# Swapping residues in an antibody Fv against thioredoxin

The target is thioredoxin from Bacillota: MSDKITYLTDENFESVLSGAKAAVVDFYADWCGPCMSMVSLYDQLAEEYDGKVVFCKVNTDEQKRLAIKNKVMSIPCFMFYKDGSMAERHDGTMSEVDFKKKLDAIL

The starting Fv, numbered sequentially along each chain: VH: QVQLQESGPELVKPGASVKISCKASGYSLDESFISWVKQSNGKSLEWIGIILFEPDDTNYNQKFKGKATLTVDQASSTAYMQLNSLTSEDSAVYYCVRVDYSSRLFDYWGQGTTLTVSS VL: DIVLTQSPSSIYASLGERVTLTCKASQDILKMLNWFQQKPGKSPKTLIYRTSNSADGVPSRFSGGGSGQDYSLTISSLEFEDIGIYYCLQELGKTQTFGGGTRLEIK

Computed backbone of the complex, before any changes:
Amino acid sequence: MSDKITYLTDENFESVLSGAKAAVVDFYADWCGPCMSMVSLYDQLAEEYDGKVVFCKVNTDEQKRLAIKNKVMSIPCFMFYKDGSMAERHDGTMSEVDFKKKLDAIL
Amino acid sequence: QVQLQESGPELVKPGASVKISCKASGYSLDESFISWVKQSNGKSLEWIGIILFEPDDTNYNQKFKGKATLTVDQASSTAYMQLNSLTSEDSAVYYCVRVDYSSRLFDYWGQGTTLTVSS
Amino acid sequence: DIVLTQSPSSIYASLGERVTLTCKASQDILKMLNWFQQKPGKSPKTLIYRTSNSADGVPSRFSGGGSGQDYSLTISSLEFEDIGIYYCLQELGKTQTFGGGTRLEIK
């Protein structure tokens, strides 16, 4: 399930995102109930958009400086990147329909 | 020893503004939020808003947008809340609270600032 | 907005008694619930965060639980110093809401 997901740290965040035409980043923590409610959908979409969108995760407990630099105030937080630049940001959970709209917008 | 020290009690007239301070000592507020809470009638608690100490991003309770403005002075380890257009309904005790970024634990509470808006 | 209902509004109990306080949310809050204690004349103090995690220095007689819409704080054996008002707080998403509080007194 997670083999389509790239885990980001301070060391690879910029290189992974600048190297992708389209990417999405999920800022999460394992203790976060709303974050855990999104796991199945995120894994499903990572499979569905494989080769089109790079699906990434940042564990905010392990990478808190990275999360702070990105102004993550609440989790989950999803950041959508197009051509190495952030195109959209969404705080909170999201339906499959709304998630796909945002993914299609960065293709 | 870690402390959050709020500014002293305020007695103000309707229509005025007030700025309440919340100063940390013996502690860095890096990787912290400061949350602000209103207590009315000695019981009712309301969340006002939260500010990330650096880079000072904010989220507000919609009820308090336009009423409250949260700022920080990172050099002095001080957070501020300004309340505008005061009415008697703003009379309350106001707390600042340090919140750990990672765990979201509310670990240190200020002593409270009593605001009295006299008609 | 998510509404938290604390009941009862007051509890009168004997020393050594087991006391359970409840907090009911208007929707599933995915265990994103905290408990605070306010002793007479003092600032609030965190007891429990994220449903069941004890804050530092909190006596072991305090425990939290629940899921979905229904949460509780239990004091296994009431002590005199436990007099005060107990609040729950939800932190699902970007906003936070307090319950109305439960006052705990000794018979």
């Amino acid at each position: 399930m997670s083999d389509k997901i790239t885990y980001l740290t301070d060391e690879n965040f910029e290189s992974v995102l600048s190297g992708a035409k389209a990417a999405v980043v999920d800022f999460y923590a394992d203790w976060c109930g709303p974050c855990m409610s999104m796991v199945s959908l995120y894994d499903q979409l990572a499979e569905e958009y494989d080769g089109k969108v790079v699906f990434c995760k940042v564990n905010t407990d392990e990478q808190k400086r990275l999360a702070i630099k990105n102004k993550v105030m609440s989790i989950p937080c999803f950041m959508f990147y197009k051509d190495g630049s952030m195109a959209e940001r969404h705080d909170g959970t999201m339906s499959e329909v709304d998630f796909k709209k945002k993914l299609d917008a960065i293709l | 020893q870690v402390q959050l020290q709020e500014s002293g009690p305020e007695l103000v007239k309707p229509g005025a503004s007030v700025k309440i301070s919340c100063k940390a000592s013996g502690y860095s507020l890096d990787e912290s939020f400061i949350s602000w809470v209103k207590q009315s009638n000695g019981k009712s608690l309301e969340w006002i808003g939260i500010i990330l100490f650096e880079p000072d991003d904010t989220n507000y309770n919609q009820k308090f947008k336009g009423k409250a403005t949260l700022t920080v002075d990172q050099a002095s380890s001080t957070a501020y809340m300004q309340l505008n257009s005061l009415t008697s309904e703003d009379s309350a005790v106001y707390y600042c609270v340090r919140v750990d970024y990672s765990s979201r634990l509310f670990d240190y509470w200020g002593q409270g600032t009593t605001l009295t808006v006299s008609s | 907005d998510i509404v938290l209902t604390q009941s009862p509004s007051s509890i009168y109990a004997s020393l050594g008694e087991r006391v359970t306080l409840t907090c009911k949310a208007s929707q599933d809050i995915l265990k994103m619930l905290n408990w605070f204690q306010q002793k007479p004349g003092k600032s609030p103090k965190t007891l429990i965060y994220r449903t069941s995690n004890s804050a530092d220095g909190v006596p072991s007689r305090f425990s939290g639980g629940g899921s979905g819409q229904d949460y509780s704080l239990t004091i296994s054996s009431l002590e005199f110093e436990d007099i005060g008002i107990y609040y729950c707080l939800q932190e699902l998403g970007k906003t936070q809401t307090f319950g109305g509080g439960t006052r705990l007194e000794i018979k």

Every structure and binding effect here comes from computation, not experiment.

## Candidate 1

We begin in CDR-H2 with heavy-chain L52->I + P55->E, where L52 rests against target M73 and P55 against target K71. Bearing these swaps, the Fv is predicted to bind much less strongly. It settles into no reliable pose, so there are no contacts to explain the loss. The starting Fv remains the working design.

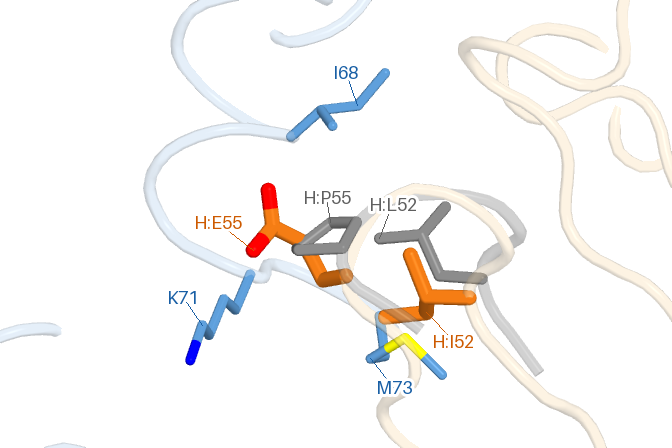
Heavy-chain L52->I + P55->E laid onto the earlier pose near target I68, K71 and M73, with old side chains gray, new ones orange and target residues blue. Throughout, dashed lines are the polar contacts of just the one model drawn; the text follows the consensus of the predictions, so the two can differ.

## Candidate 2

Heavy-chain R104->P + light-chain R50->Y replaces two arginines that lie against target W31; R104 also hydrogen-bonds to the backbone of target M73. Predicted affinity falls sharply, and the pose becomes uncertain. Proline cannot donate that hydrogen bond and may distort CDR-H3, though the tyrosine could share the blame.

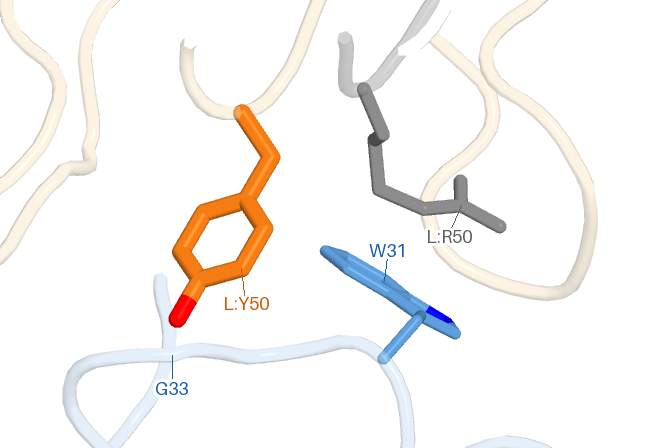
Light-chain R50->Y beside target W31 and G33.

## Candidate 3

Heavy-chain L52->M + E54->W + R104->F alters L52's contact with target M73, E54's glancing contact with I68, and R104's hold on W31 and the M73 backbone. The variant is modelled as a badly compromised binder, with no dependable placement. Two new aromatics may be hard to fit, and phenylalanine, like proline, lacks arginine's hydrogen-bonding group.

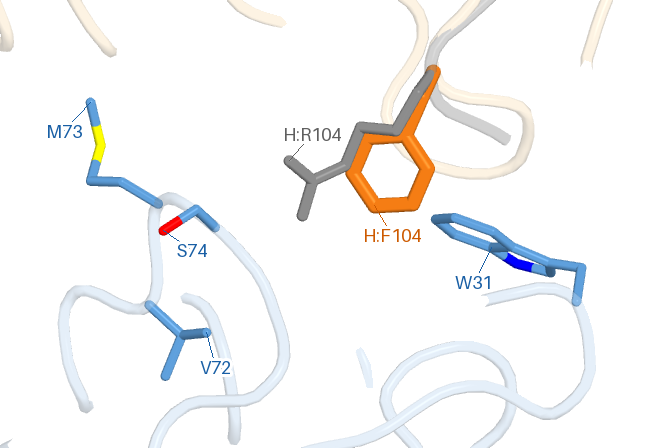
Heavy-chain R104->F laid onto the earlier pose, with target W31, V72, M73 and S74.

## Candidate 4

In heavy-chain P55->M + S102->A, the outgoing proline contacts target K71, while the CDR-H3 serine only grazes W31, T60, D61 and K64. The bottom line is improved predicted binding, and this becomes the working design.

M55 reaches both target I68 and K71, and A102 sits against K64 while its backbone hydrogen-bonds to W31. Target R65 also gains a contact from heavy-chain E31 and a salt bridge from heavy-chain E54. Methionine plausibly covers more nonpolar surface and alanine may let the loop settle closer, but their contributions cannot be separated.

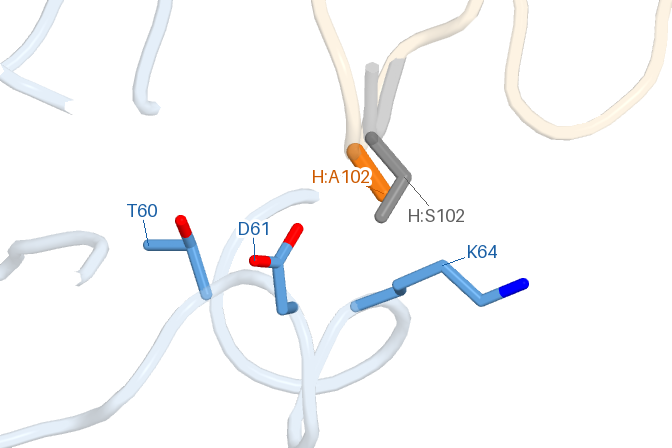
Heavy-chain S102->A beside target T60, D61 and K64.

## Candidate 5

Light-chain T51->A + K94->L changes a CDR-L2 threonine with no lasting target contact and a CDR-L3 lysine salt-bridged to target D91. With these swaps, the Fv is expected to bind less strongly. A51 still makes no stable contact, and L94 only brushes target S74. The lost charge pair may matter, although an indirect effect of A51 is also possible.

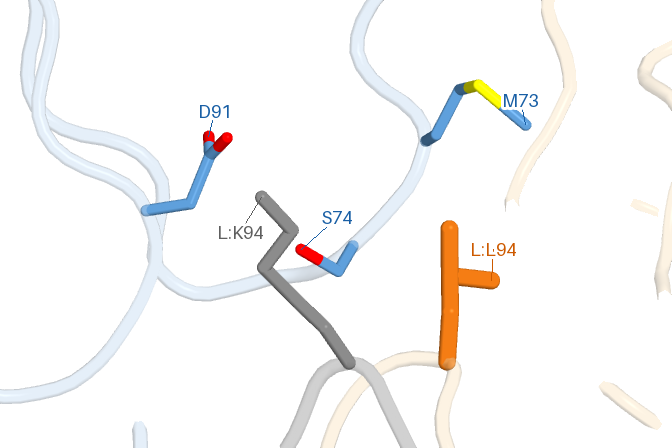
Light-chain K94->L near target M73, S74 and D91.

## Candidate 6

Next is heavy-chain F33->L + light-chain L92->A + light-chain K94->L, at residues touching target M73, P34 and D91, respectively. Computed affinity is roughly maintained, and the swaps are not carried forward.

L33 keeps the M73 contact, A92 nearly loses P34, and L94 meets D91 without a salt bridge. Meanwhile heavy-chain L52 picks up target I68 and K71, and heavy-chain N59 hydrogen-bonds to target S74. These gains may offset the light-chain losses.

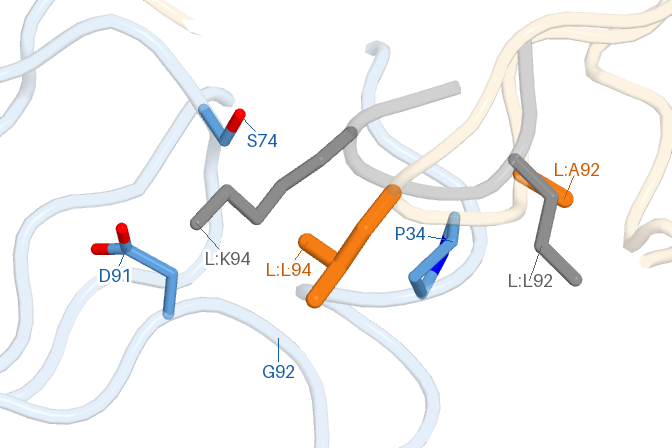
Light-chain K94->L + L92->A with target P34, S74, D91 and G92.

## Candidate 7

In heavy-chain D57->V + heavy-chain T58->A + light-chain L92->A, the aspartate lies against target K71 and M73, the threonine skims M73, and the leucine touches P34. The variant behaves as an improved binder in the prediction and becomes the working design.

V57 keeps both neighbours, A58 stays peripheral, and A92 leaves the target. Heavy-chain A102 loses its hydrogen bond to W31, and light-chain K94 its salt bridge to D91, so neither appears essential. The contacts do not explain the gain well. One possibility is that D57, whose initial salt bridge to K71 is already gone, suits the nonpolar stretches of K71 and M73 less well than valine does.

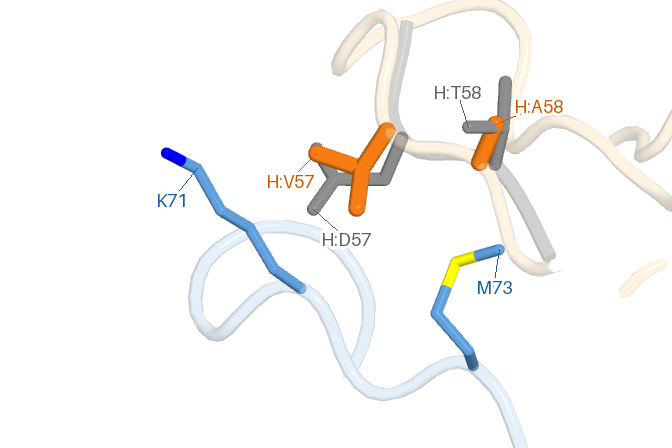
Heavy-chain D57->V + T58->A beside target K71 and M73.

## Candidate 8

Heavy-chain M55->V + light-chain R50->W replaces the methionine spanning target I68 and K71 and the arginine against target W31. So altered, the Fv is predicted to bind far less strongly. Both new residues keep those partners, and heavy-chain A102 closes on K64, but light-chain M32 loses W31. The bulky indole may displace M32, or the shorter valine may fill its site less well.

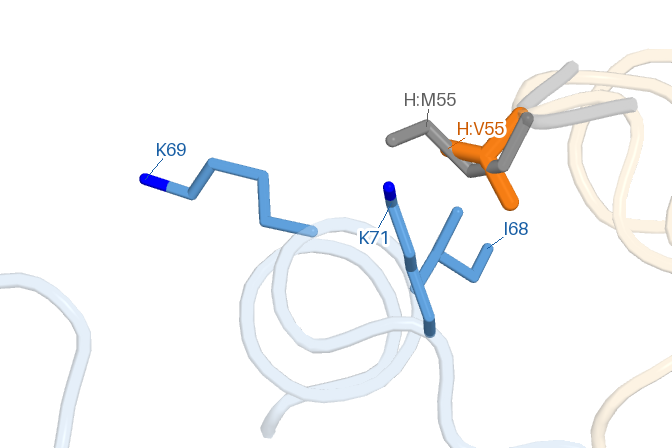
Heavy-chain M55->V with target I68, K69 and K71.

## Candidate 9

Now take heavy-chain F33->Y + Y101->V + S103->L. F33 in CDR-H1 touches target M73, and S103 grazes W31. Y101 in CDR-H3 nestles among target K64, A67, I68 and V72, hydrogen-bonding to the V72 backbone. Modelled affinity drops steeply.

V101 retains only K64 and I68, L103 remains marginal, and heavy-chain E31 loosens against target R65. Y33 keeps M73 and makes its own bond to the V72 backbone, which probably cannot make up for the missing ring at 101.

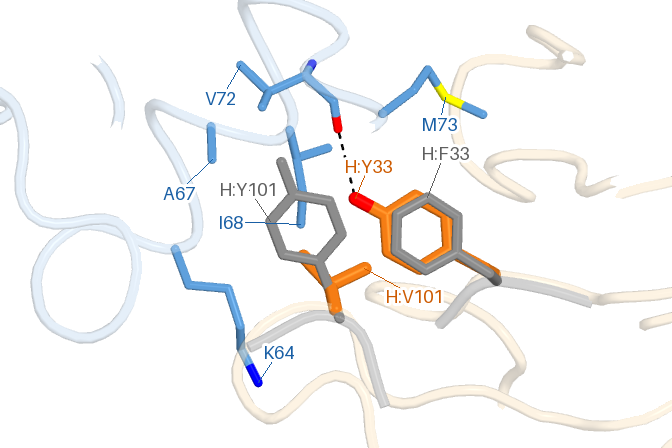
Heavy-chain Y101->V + F33->Y with target K64, A67, I68, V72 and M73.

## Candidate 10

Heavy-chain F33->W + N59->L changes two residues bordering target M73. The upshot is much poorer predicted binding. Both still touch M73, but heavy-chain E31 and Y101 lose their close fit against target K64, which heavy-chain A102 picks up. Extra bulk around M73 may shift the heavy chain on the neighbouring helix.

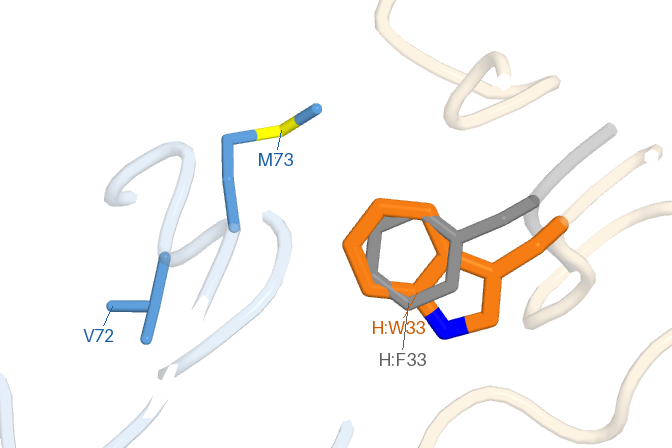
Heavy-chain F33->W beside target V72 and M73.

## Candidate 11

Heavy-chain F33->W + Y101->F + A102->Y involves the phenylalanine on target M73, the tyrosine bonded to V72, and an alanine lightly touching W31, D61 and K64. Carrying all three swaps, the Fv is computed to bind much more weakly, and no trustworthy pose emerges. Enlarging two side chains while removing the Y101 hydroxyl plausibly combines crowding with the loss of an anchor.

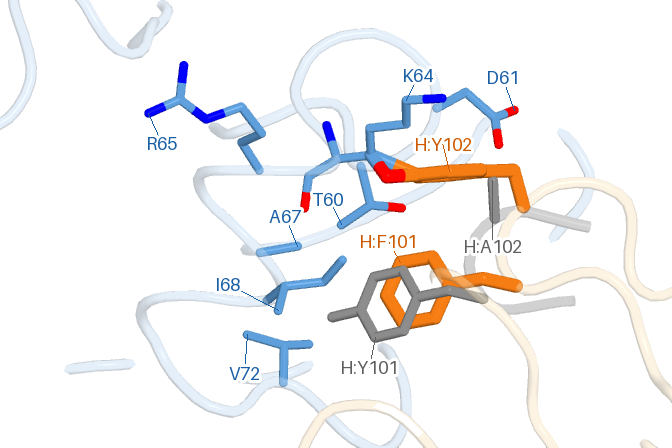
Heavy-chain Y101->F + A102->Y among target residues including D61, K64, I68 and V72.

## Candidate 12

In heavy-chain A58->T + heavy-chain A102->G + light-chain L30->S, A58 skims target M73 and A102 skims W31, D61 and K64, while L30 in CDR-L1 covers G33 and P34. Predicted affinity decreases.

T58 and G102 stay marginal, S30 keeps only P34, and heavy-chain E31 and E54 both lose their salt bridges to target R65. Serine offers less nonpolar cover and glycine may loosen CDR-H3; either could contribute.

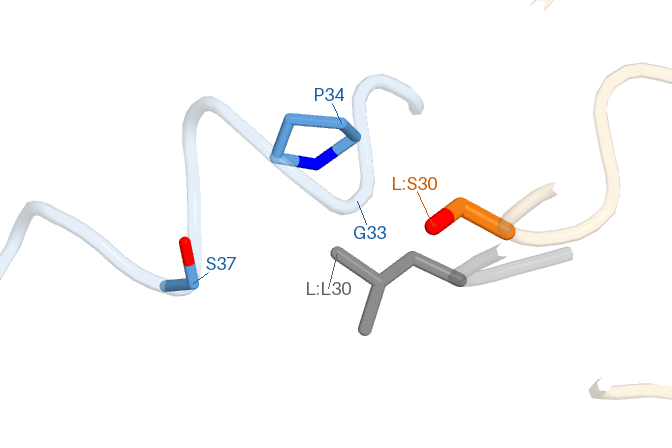
Light-chain L30->S beside target G33, P34 and S37.

## Candidate 13

Heavy-chain E54->Q + N59->D + Y101->H changes the glutamate paired with target R65, the asparagine on M73 and the tyrosine bonded to V72. The variant is modelled as a compromised binder.

Q54 touches I68 but forms no salt bridge, and D59 slips away from M73. H101 keeps A67, I68 and the V72 hydrogen bond, yet both it and heavy-chain E31 lose target K64. Weaker pairing with the target's basic residues is a likely cost.

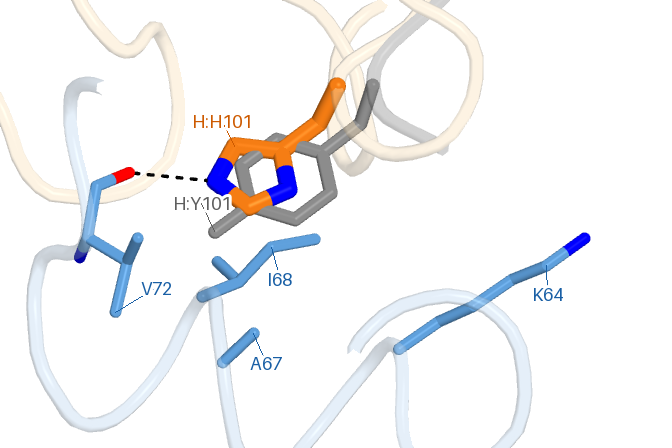
Heavy-chain Y101->H with target K64, A67, I68 and V72.

## Candidate 14

In heavy-chain E31->V + I50->W + Y101->F, the CDR-H1 glutamate salt-bridges target K64 and R65, the isoleucine grazes M73, and the tyrosine bonds to V72. The net result is far poorer computed binding.

V31 touches only I68, W50 stays peripheral, and F101 holds just A67 and I68. Heavy-chain A102 regains target K64 and its bond to W31, apparently too little to replace the lost salt bridges and hydroxyl.

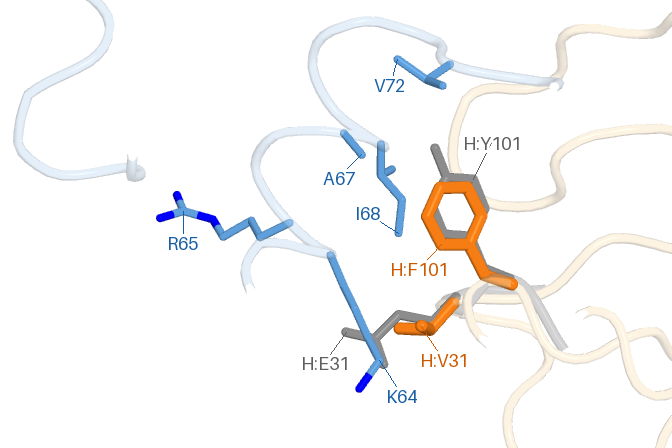
Heavy-chain Y101->F + E31->V with target K64, R65, A67, I68 and V72.

## Candidate 15

Heavy-chain L52->I + V57->F + Y101->H alters the leucine on target M73, the valine on K71 and M73, and the tyrosine lying between K64 and V72. With these swaps, the Fv is predicted to bind far less strongly.

I52 and F57 both contact K71 and M73, but H101 retains only I68, and heavy-chain E31 loses target K64. Since histidine keeps the V72 bond in candidate 13, its loss here may reflect the CDR-H2 swaps shifting the fit.

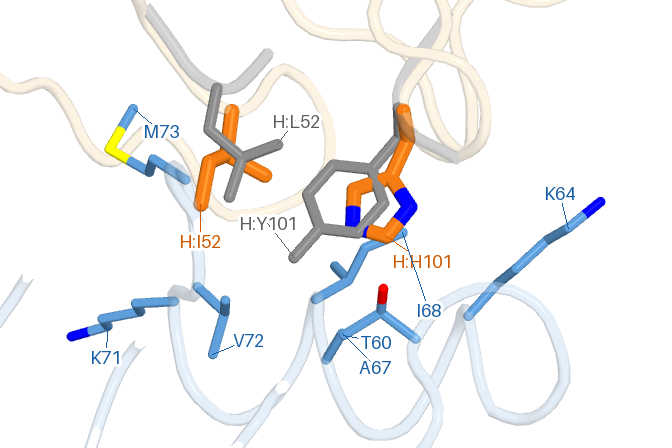
Heavy-chain Y101->H + L52->I among target residues including K64, I68, K71, V72 and M73.

## What this target wants

The best design is candidate 7, predicted to bind far better than the start, with a confidently modelled interface. It carries heavy-chain P55->M + D57->V + T58->A + S102->A and light-chain L92->A.

Its sequence: VH: QVQLQESGPELVKPGASVKISCKASGYSLDESFISWVKQSNGKSLEWIGIILFEMDVANYNQKFKGKATLTVDQASSTAYMQLNSLTSEDSAVYYCVRVDYASRLFDYWGQGTTLTVSS VL: DIVLTQSPSSIYASLGERVTLTCKASQDILKMLNWFQQKPGKSPKTLIYRTSNSADGVPSRFSGGGSGQDYSLTISSLEFEDIGIYYCLQEAGKTQTFGGGTRLEIK

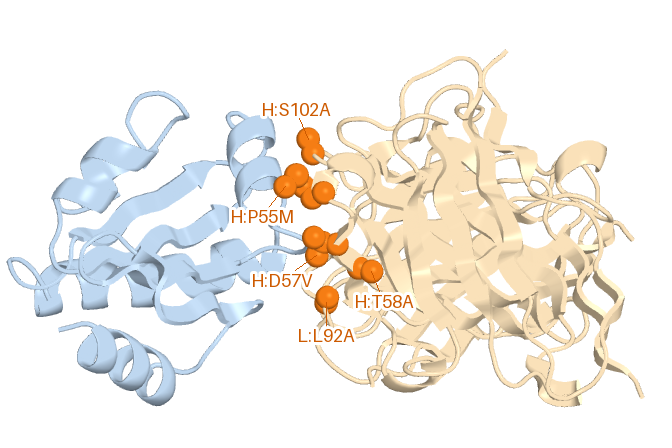
The final complex, with target pale blue, binder pale orange and side chains that differ from the start as orange spheres.

The predictions favor acidic side chains at heavy-chain 31 and 54, facing target K64 and R65, and a tyrosine at heavy-chain 101, which both lies against that helix and bonds to the V72 backbone. Around target I68, K71 and M73, they favor nonpolar heavy-chain F33, L52, M55 and V57, edged by neutral N59, with a small alanine at heavy-chain 102 near target K64. Heavy-chain R104 and light-chain L30, M32 and R50 cover the patch formed by target W31, G33 and P34, whereas contacts from light-chain 92 and 94 look dispensable.

The predictions disfavor removing those acids, replacing heavy-chain Y101 or R104, and adding large aromatics around target M73 or W31. Because every candidate combines swaps, these preferences are inferences from the overall pattern, not isolated effects.